Q: The target is single-stranded DNA-binding protein from Morganellaceae, possibly just one domain.

Target sequence: MNKLEMRKAKSIRITTSGTVIKAPERVKTATGKVMATMTIQAESDKRSPYPLKMVAFDINALELMTCQKGNKVTATGRYEWFNGYQLTGAQIVAG

Starting nanobody: EVQLVESGGGVVQPGGSLRLSCVASRITFGIYFMAWYRQTPGNQRDWLATIFPDGSTKYADSVKGRFTVSRDNAKNTVYLQMNSLRPEDTALYYCRDMISGYWGQGTLVTVSS

The predicted pose of the binder on its target:
């Protein structure tokens, strides 16, 4: 494994918009760091709308917690597949 | 910066079991959001399992029911218990910190008679 692959994860970052379909849930860790999860029905130019789970940390998690089911939001983060689409390190950019 | 070291790889017969370990250091958020991947000679890294901060888990269909991800916060260690191993499970196995996106160096698993 080369040094670049060990230190620098390849990330695909996206910005997407959607309607909240599962309200935010806050999780506190043993280290005192805070995370939140939320699910939106993400809109796409290339496919029908789809569920997108979002995971956010620290101040971004607190911003996620201001959302409610039915709100339209725009968010950015790292796009991942965990047997379902996910946006990691999510940050709300419009609410 | 986070450092991840996988271990526990080796050679086993089909039907055998192995437990992989991933020890984390310099990890700011802890081992609360971790995943396991593998890479076969043909070069695509495949996602296998994720453990989320709330303790919930998700698995790829190819390993569901055979592999179990777990963590021990006191040891800063994530485990992958692999049961009913098959020759197609032969790969380099990595853990990944999903907060930072950084990878470990990998540990080799060979399933061969």
């Amino acid at each position: 494994m080369n040094k670049l692959e060990m230190r620098k994860a390849k990330s695909i970052r996206i910005t997407t918009s959607g309607t909240v379909i599962k309200a935010p849930e806050r999780v506190k860790t043993a280290t005192g760091k805070v995370m939140a999860t939320m699910t939106i029905q993400a809109e796409s130019d290339k496919r029908s709308p789809y569920p997108l789970k979002m995971v956010a940390f620290d101040i971004n998690a607190l911003e996620l917690m201001t959302c409610q089911k039915g709100n339209k939001v725009t968010a950015t983060g790292r796009y991942e597949w965990f047997n379902g689409y996910q946006l990691t390190g999510a940050q709300i950019v419009a609410g | 910066e986070v450092q991840l070291v996988e271990s526990g790889g080796g050679v086993v017969q089909p039907g055998g079991s192995l437990r992989l370990s991933c020890v984390a250091s310099r990890i700011t958020f802890g081992i609360y959001f971790m995943a396991w991947y593998r890479q076969t000679p043909g070069n695509q890294r495949d996602w296998l399992a994720t453990i989320f901060p709330d303790g919930s888990t998700k698995y790829a269909d190819s390993v569901k029911g055979r592999f179990t991800v777990s963590r021990d916060n006191a040891k800063n260690t994530v485990y992958l218990q692999m049961n009913s191993l098959r020759p197609e499970d032969t790969a380099l196995y990595y853990c990944r910190d999903m907060i930072s996106g950084y990878w470990g160096q990998g540990t080799l698993v060979t399933v061969s008679s």

A: All structures and outcomes here are computed predictions, not measurements.

Q: With each chain numbered sequentially, the first step pairs F33N with I99E. The binder's F33, in CDR1, lies against target V55, F57, F82 and T88. Its I99, in CDR3, touches F57 and hydrogen-bonds through its backbone to R78. What happens?

A: The variant is less likely to bind, by the model, and has no reliable placement. Two polar side chains probably suit this hydrophobic patch poorly, though their effects can't be separated.

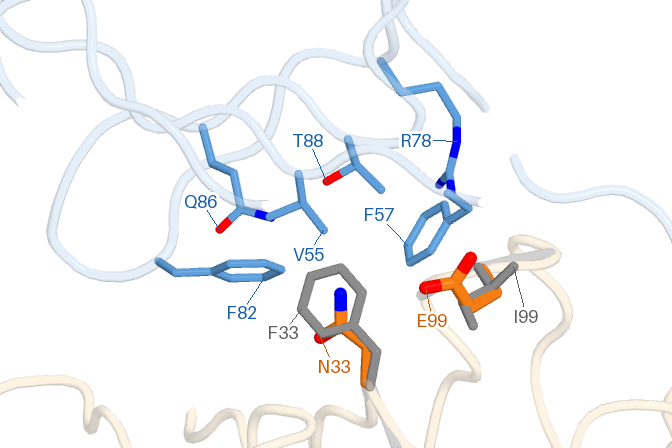
F33N and I99E overlaid on the earlier pose near target V55, F57 and F82, with old side chains gray, new ones orange and target residues blue. Throughout, dashed lines are the polar contacts of just the one model drawn; the text follows the consensus of the predictions, so the two can differ.

Q: What about G101N in CDR3, where the glycine only grazes target A9 and R78?

A: The predicted effect is negative. No dependable pose emerges, so contacts offer no explanation.

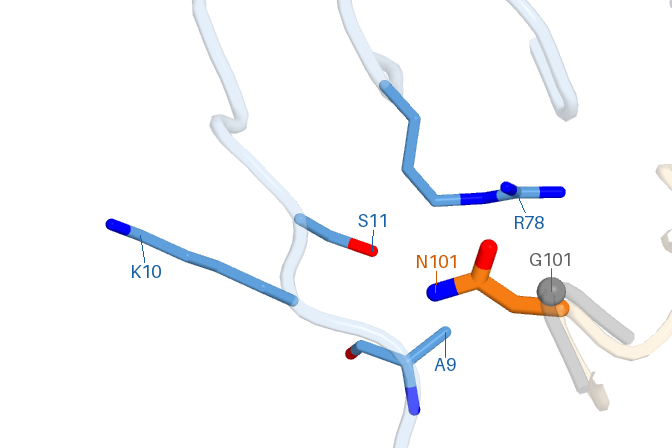
G101N overlaid near target A9 and R78.

Q: Next come F33M and T50Y. The binder's F33 covers the hydrophobic patch, and T50 in CDR2 meets target F82.

A: The pair is predicted to weaken binding and leaves the pose uncertain. Methionine lacks the ring's flat face, and tyrosine may crowd F82; either could be responsible.

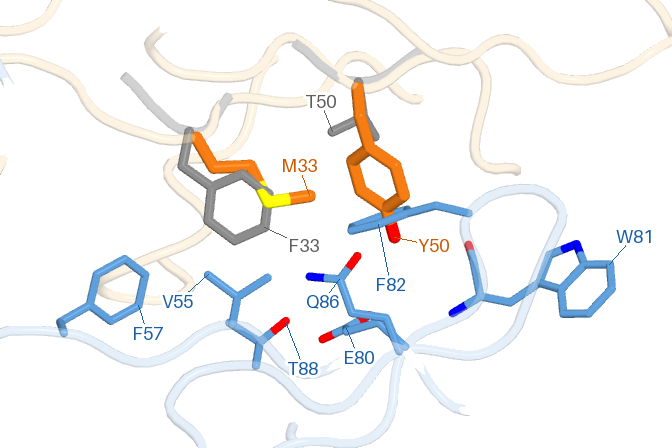
F33M and T50Y overlaid near target V55, F57 and F82.

Q: And F52L, where the CDR2 phenylalanine rests on target F82 and Q86?

A: It comes out behind in the prediction, without a settled pose. Leucine is still hydrophobic, so the ring's size or shape probably matters.

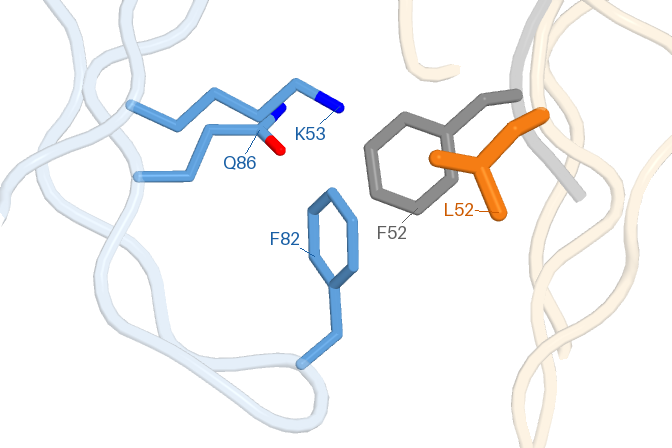
F52L beside target F82 and Q86.

Q: How do Y32L and P53F fare? In CDR1, Y32 contacts target T29 and A30, hydrogen-bonding to the A30 backbone. In CDR2, P53 touches target M35.

A: This is expected to be a weaker binder, and the model can't place it confidently. Leucine has no side-chain hydrogen bond to offer, and replacing proline may loosen CDR2, but neither edit is isolated.

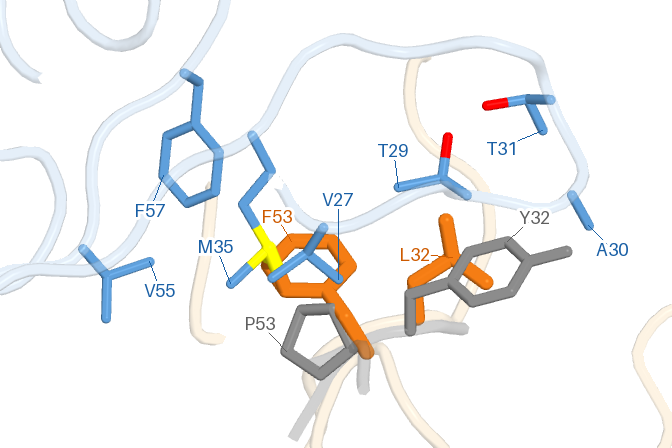
Y32L and P53F near target T29, A30 and M35.

Q: What does K58R do? This CDR2 lysine leans on target F82.

A: It is predicted to strengthen binding and becomes the template, the design that further edits build on. Arginine keeps F82, reaches G84 and hydrogen-bonds to its backbone. The charge is unchanged, so the broader guanidinium group probably helps by engaging this loop. Elsewhere, binder T28 picks up target T31 and K33, and binder P53 picks up V55, while W103 leaves target A9.

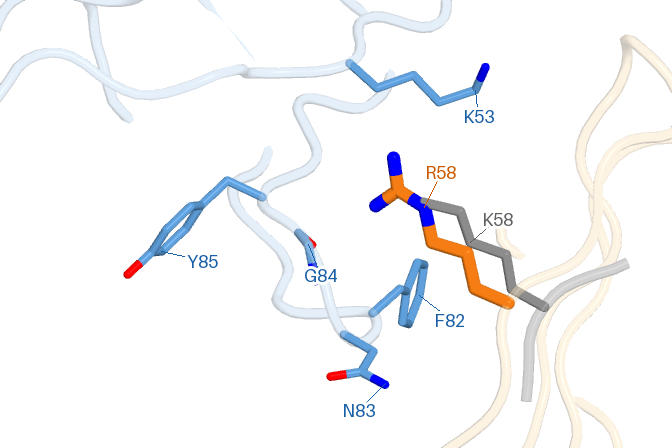
K58R beside target F82, N83 and G84.

Q: Now F29S joins G101N. In CDR1, F29 lies against target K33, M35, F57 and D58, while binder G101 has no stable contact.

A: The variant is much more likely to bind, by the model, and both edits enter the template. S29 keeps target K33 and makes a backbone hydrogen bond to T31. N101 nestles against target A9 and R78 and hydrogen-bonds to both, including a backbone-to-backbone bond with A9. Binder W103 pairs its backbone with target R7 and regains A9, though binder F33 loses F82.

Firmer anchoring along the target's N-terminal stretch may explain the gain. Yet G101N alone came out behind on the starting design, so its value seems to depend on F29S, K58R or both.

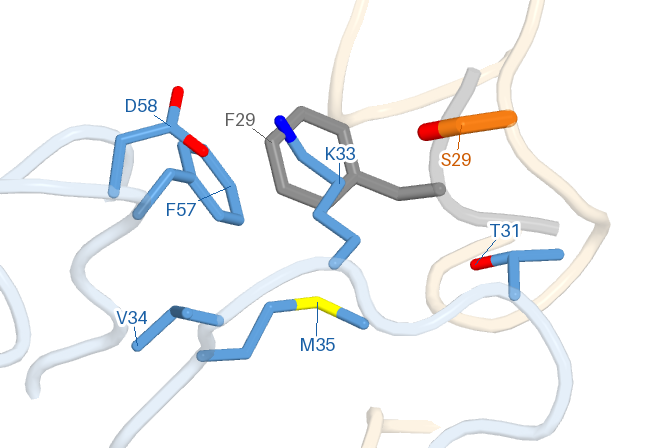
F29S near target T31, K33 and F57.

Q: What about M98L? This CDR3 methionine touches target E80 and F82, with a backbone hydrogen bond to R78.

A: The predicted effect is negative. Leucine retains R78 and F82 but misses E80, and binder P53 loses target V55. A shorter, branched chain probably fills the space less well.

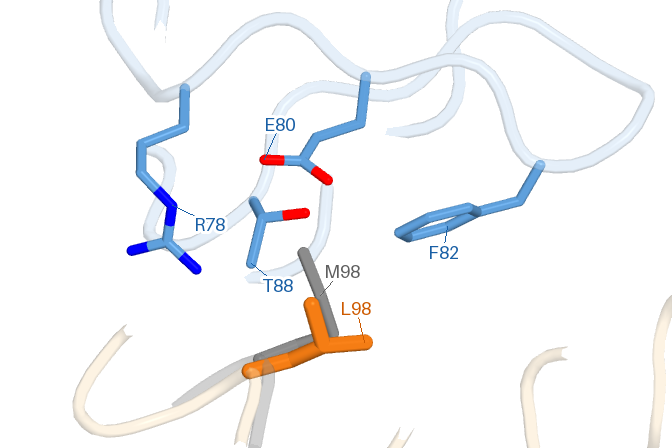
M98L beside target R78, E80 and F82.

Q: And D54T, in CDR2, where the template's aspartate forms a salt bridge with target K53?

A: It falls far behind in the prediction. Threonine merely brushes target V27, and binder F33, F52 and P53 each lose a contact. Neutral threonine can't replace the salt bridge, which probably steadies the neighboring packing too.

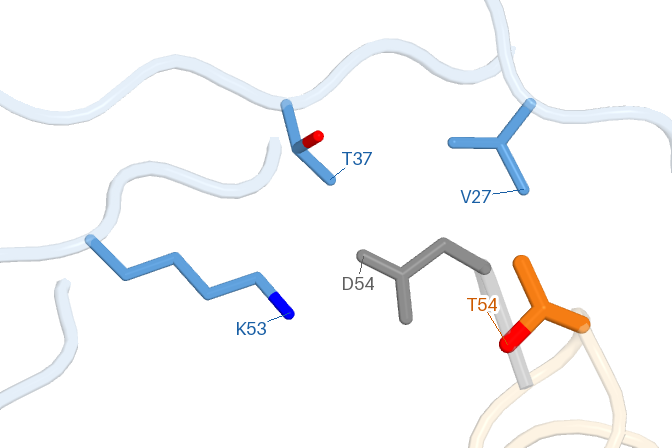
D54T near target V27 and K53.

Q: How does Y32D compare? The binder's tyrosine now touches target T29 and M35 and hydrogen-bonds to the A30 backbone.

A: The prediction is about level, so the template stays. Aspartate keeps T29 and M35 and hydrogen-bonds to target T31 instead, with minor gains and losses elsewhere. One polar contact seems to substitute for another, making the ring dispensable.

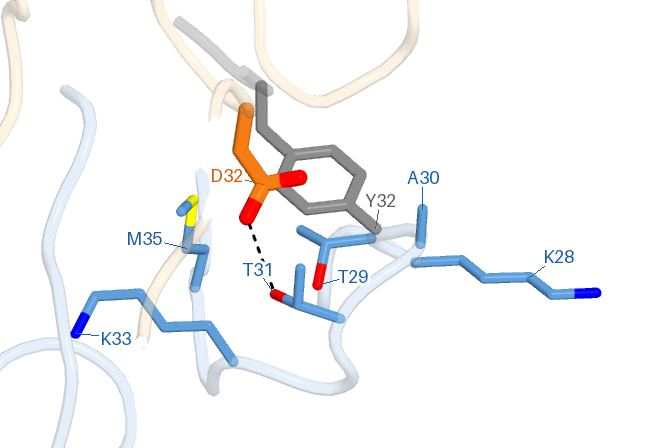
Y32D near target T29, A30, T31 and M35.

Q: What of Y102R? This CDR3 tyrosine lies along target R7 and K8.

A: It is expected to be a far weaker binder, with no trustworthy pose. Positive charge beside two basic residues is plausibly repelled.

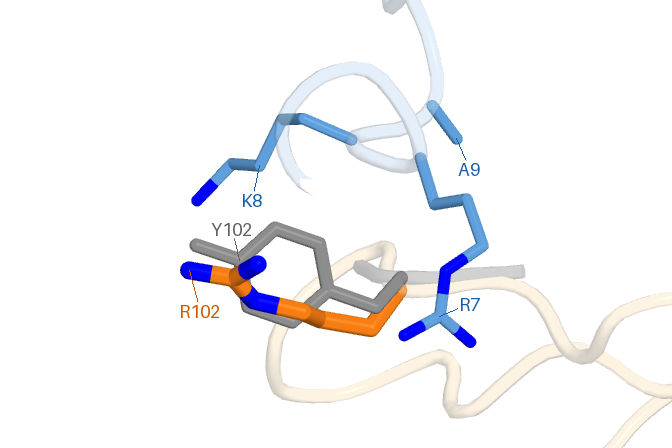
Y102R overlaid near target R7 and K8.

Q: And Y102K, replacing the same ring against target R7 and K8?

A: Again the predicted effect is strongly negative and the placement uncertain. Both edits add positive charge and remove a ring, so repulsion, lost packing or both could be the cause.

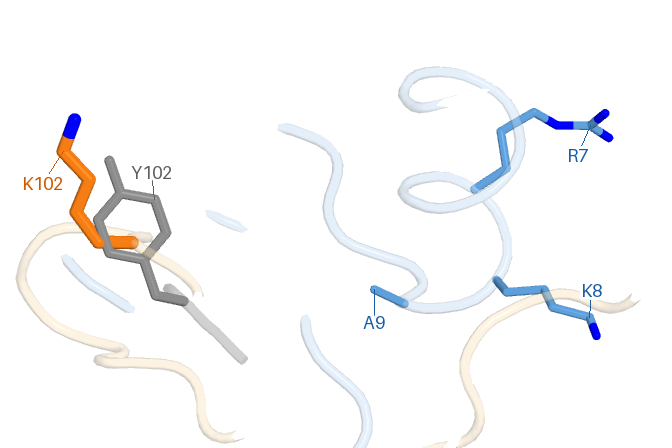
Y102K beside target R7 and K8.

Q: Next are Y32R and F33Y. The binder's Y32 meets target T29, A30 and M35, and its F33 sits on V55, F57, Q86 and T88.

A: The model finds this much less likely to bind and settles on no pose. Arginine brings positive charge toward a lysine-rich loop, and tyrosine adds a hydroxyl at a largely hydrophobic site. Either might be costly.

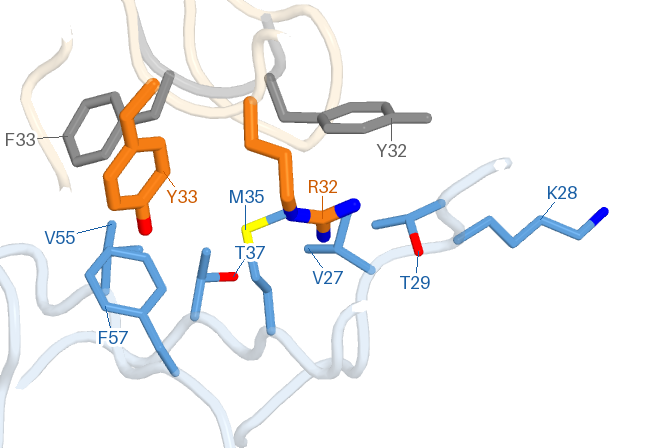
Y32R and F33Y overlaid near target T29, M35, V55 and F57.

Q: What about Y59W with N101W? In CDR2, the Y59 backbone hydrogen-bonds to target N83, while binder N101 bonds to A9 and R78.

A: Together they are predicted to weaken binding sharply, and the pose is unresolved. Tryptophan at 101 is bulky and unlikely to reproduce asparagine's hydrogen bonds, though Y59W may contribute as well.

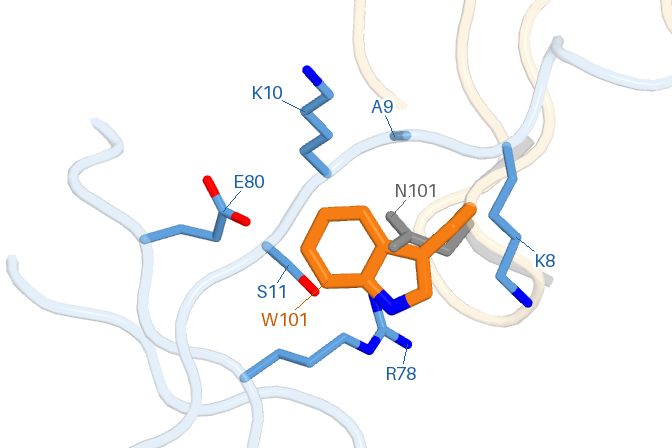
N101W overlaid near target A9 and R78.

Q: And S56K, where the CDR2 serine scarcely reaches target K53?

A: It comes out far behind in the prediction, lacking a reliable pose. The new lysine may repel target K53 or compete with it for binder D54.

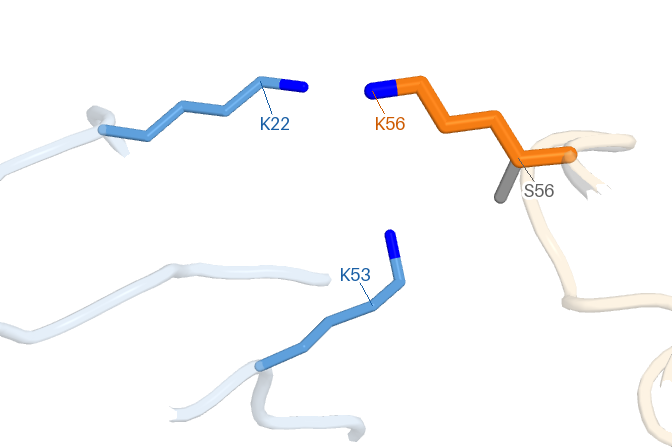
S56K overlaid near target K22 and K53.

Q: How do T50W and D54E do? The binder's T50 touches target F82, and its D54 pairs with target K53.

A: This is expected to be a much weaker binder, with no clear placement. Tryptophan may crowd F82, as tyrosine might have. Glutamate keeps the charge, but its extra length could misalign the salt bridge. The two effects can't be separated.

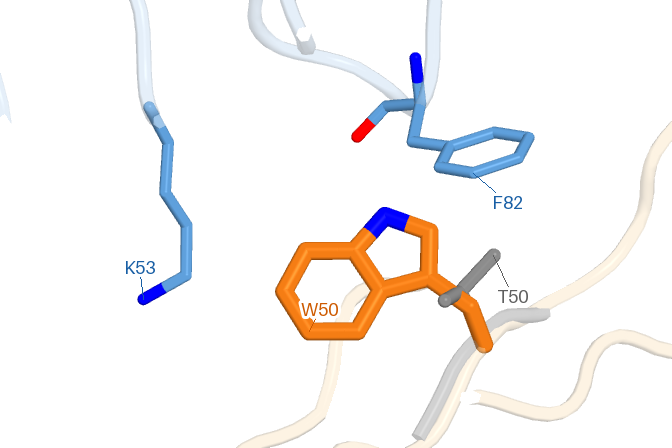
T50W overlaid near target K53 and F82.

Q: What about F33L with I99L? The binder's F33 rests on target V55, F57, Q86 and T88. Its I99 touches M35 and F57, with a backbone hydrogen bond to R78.

A: The predicted effect is strongly negative, and the binder shifts position. L33 touches only target M35, and L99 only F57. Binder F52 loses F82, P53 loses V55, and N101 loses its hydrogen bond to R78. Both replacements are hydrophobic, so shape probably matters at one or both positions.

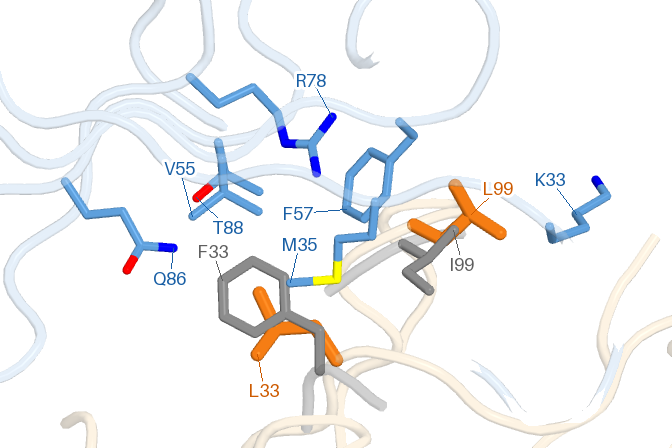
F33L and I99L near target M35, V55, F57 and R78.

Q: Which design is best overall?

A: The template carrying F29S, K58R and G101N. It comes out far ahead of the start in the prediction, with a confidently modelled interface.

Final sequence: EVQLVESGGGVVQPGGSLRLSCVASRITSGIYFMAWYRQTPGNQRDWLATIFPDGSTRYADSVKGRFTVSRDNAKNTVYLQMNSLRPEDTALYYCRDMISNYWGQGTLVTVSS

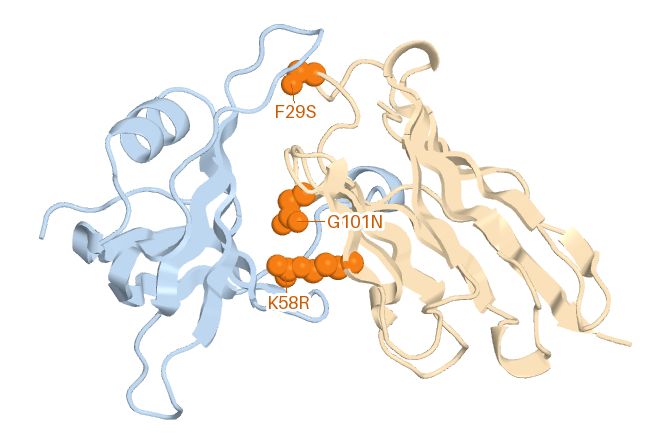
The final complex, with the target pale blue, the binder pale orange and the changed side chains as orange spheres.

Q: What does this target want from a binder?

A: The predictions favor closely fitted hydrophobic side chains in the middle: binder F33 and I99 over the target's M35, V55 and F57 patch, and F52 and M98 against target F82. The case for F33 and I99 rests on paired edits.

Around that core they favor specific polar contacts: aspartate at binder 54 for target K53, arginine at 58 for the G84 backbone and, in combination with serine at 29, asparagine at 101 for A9 and R78. Tyrosine at 102 suits target R7 and K8, while binder position 32 accepts tyrosine or aspartate.

They disfavor positive charge at binder 56 or 102, neutral threonine at 54, leucine at 52 or 98 and, less certainly, large rings at 50 or 101.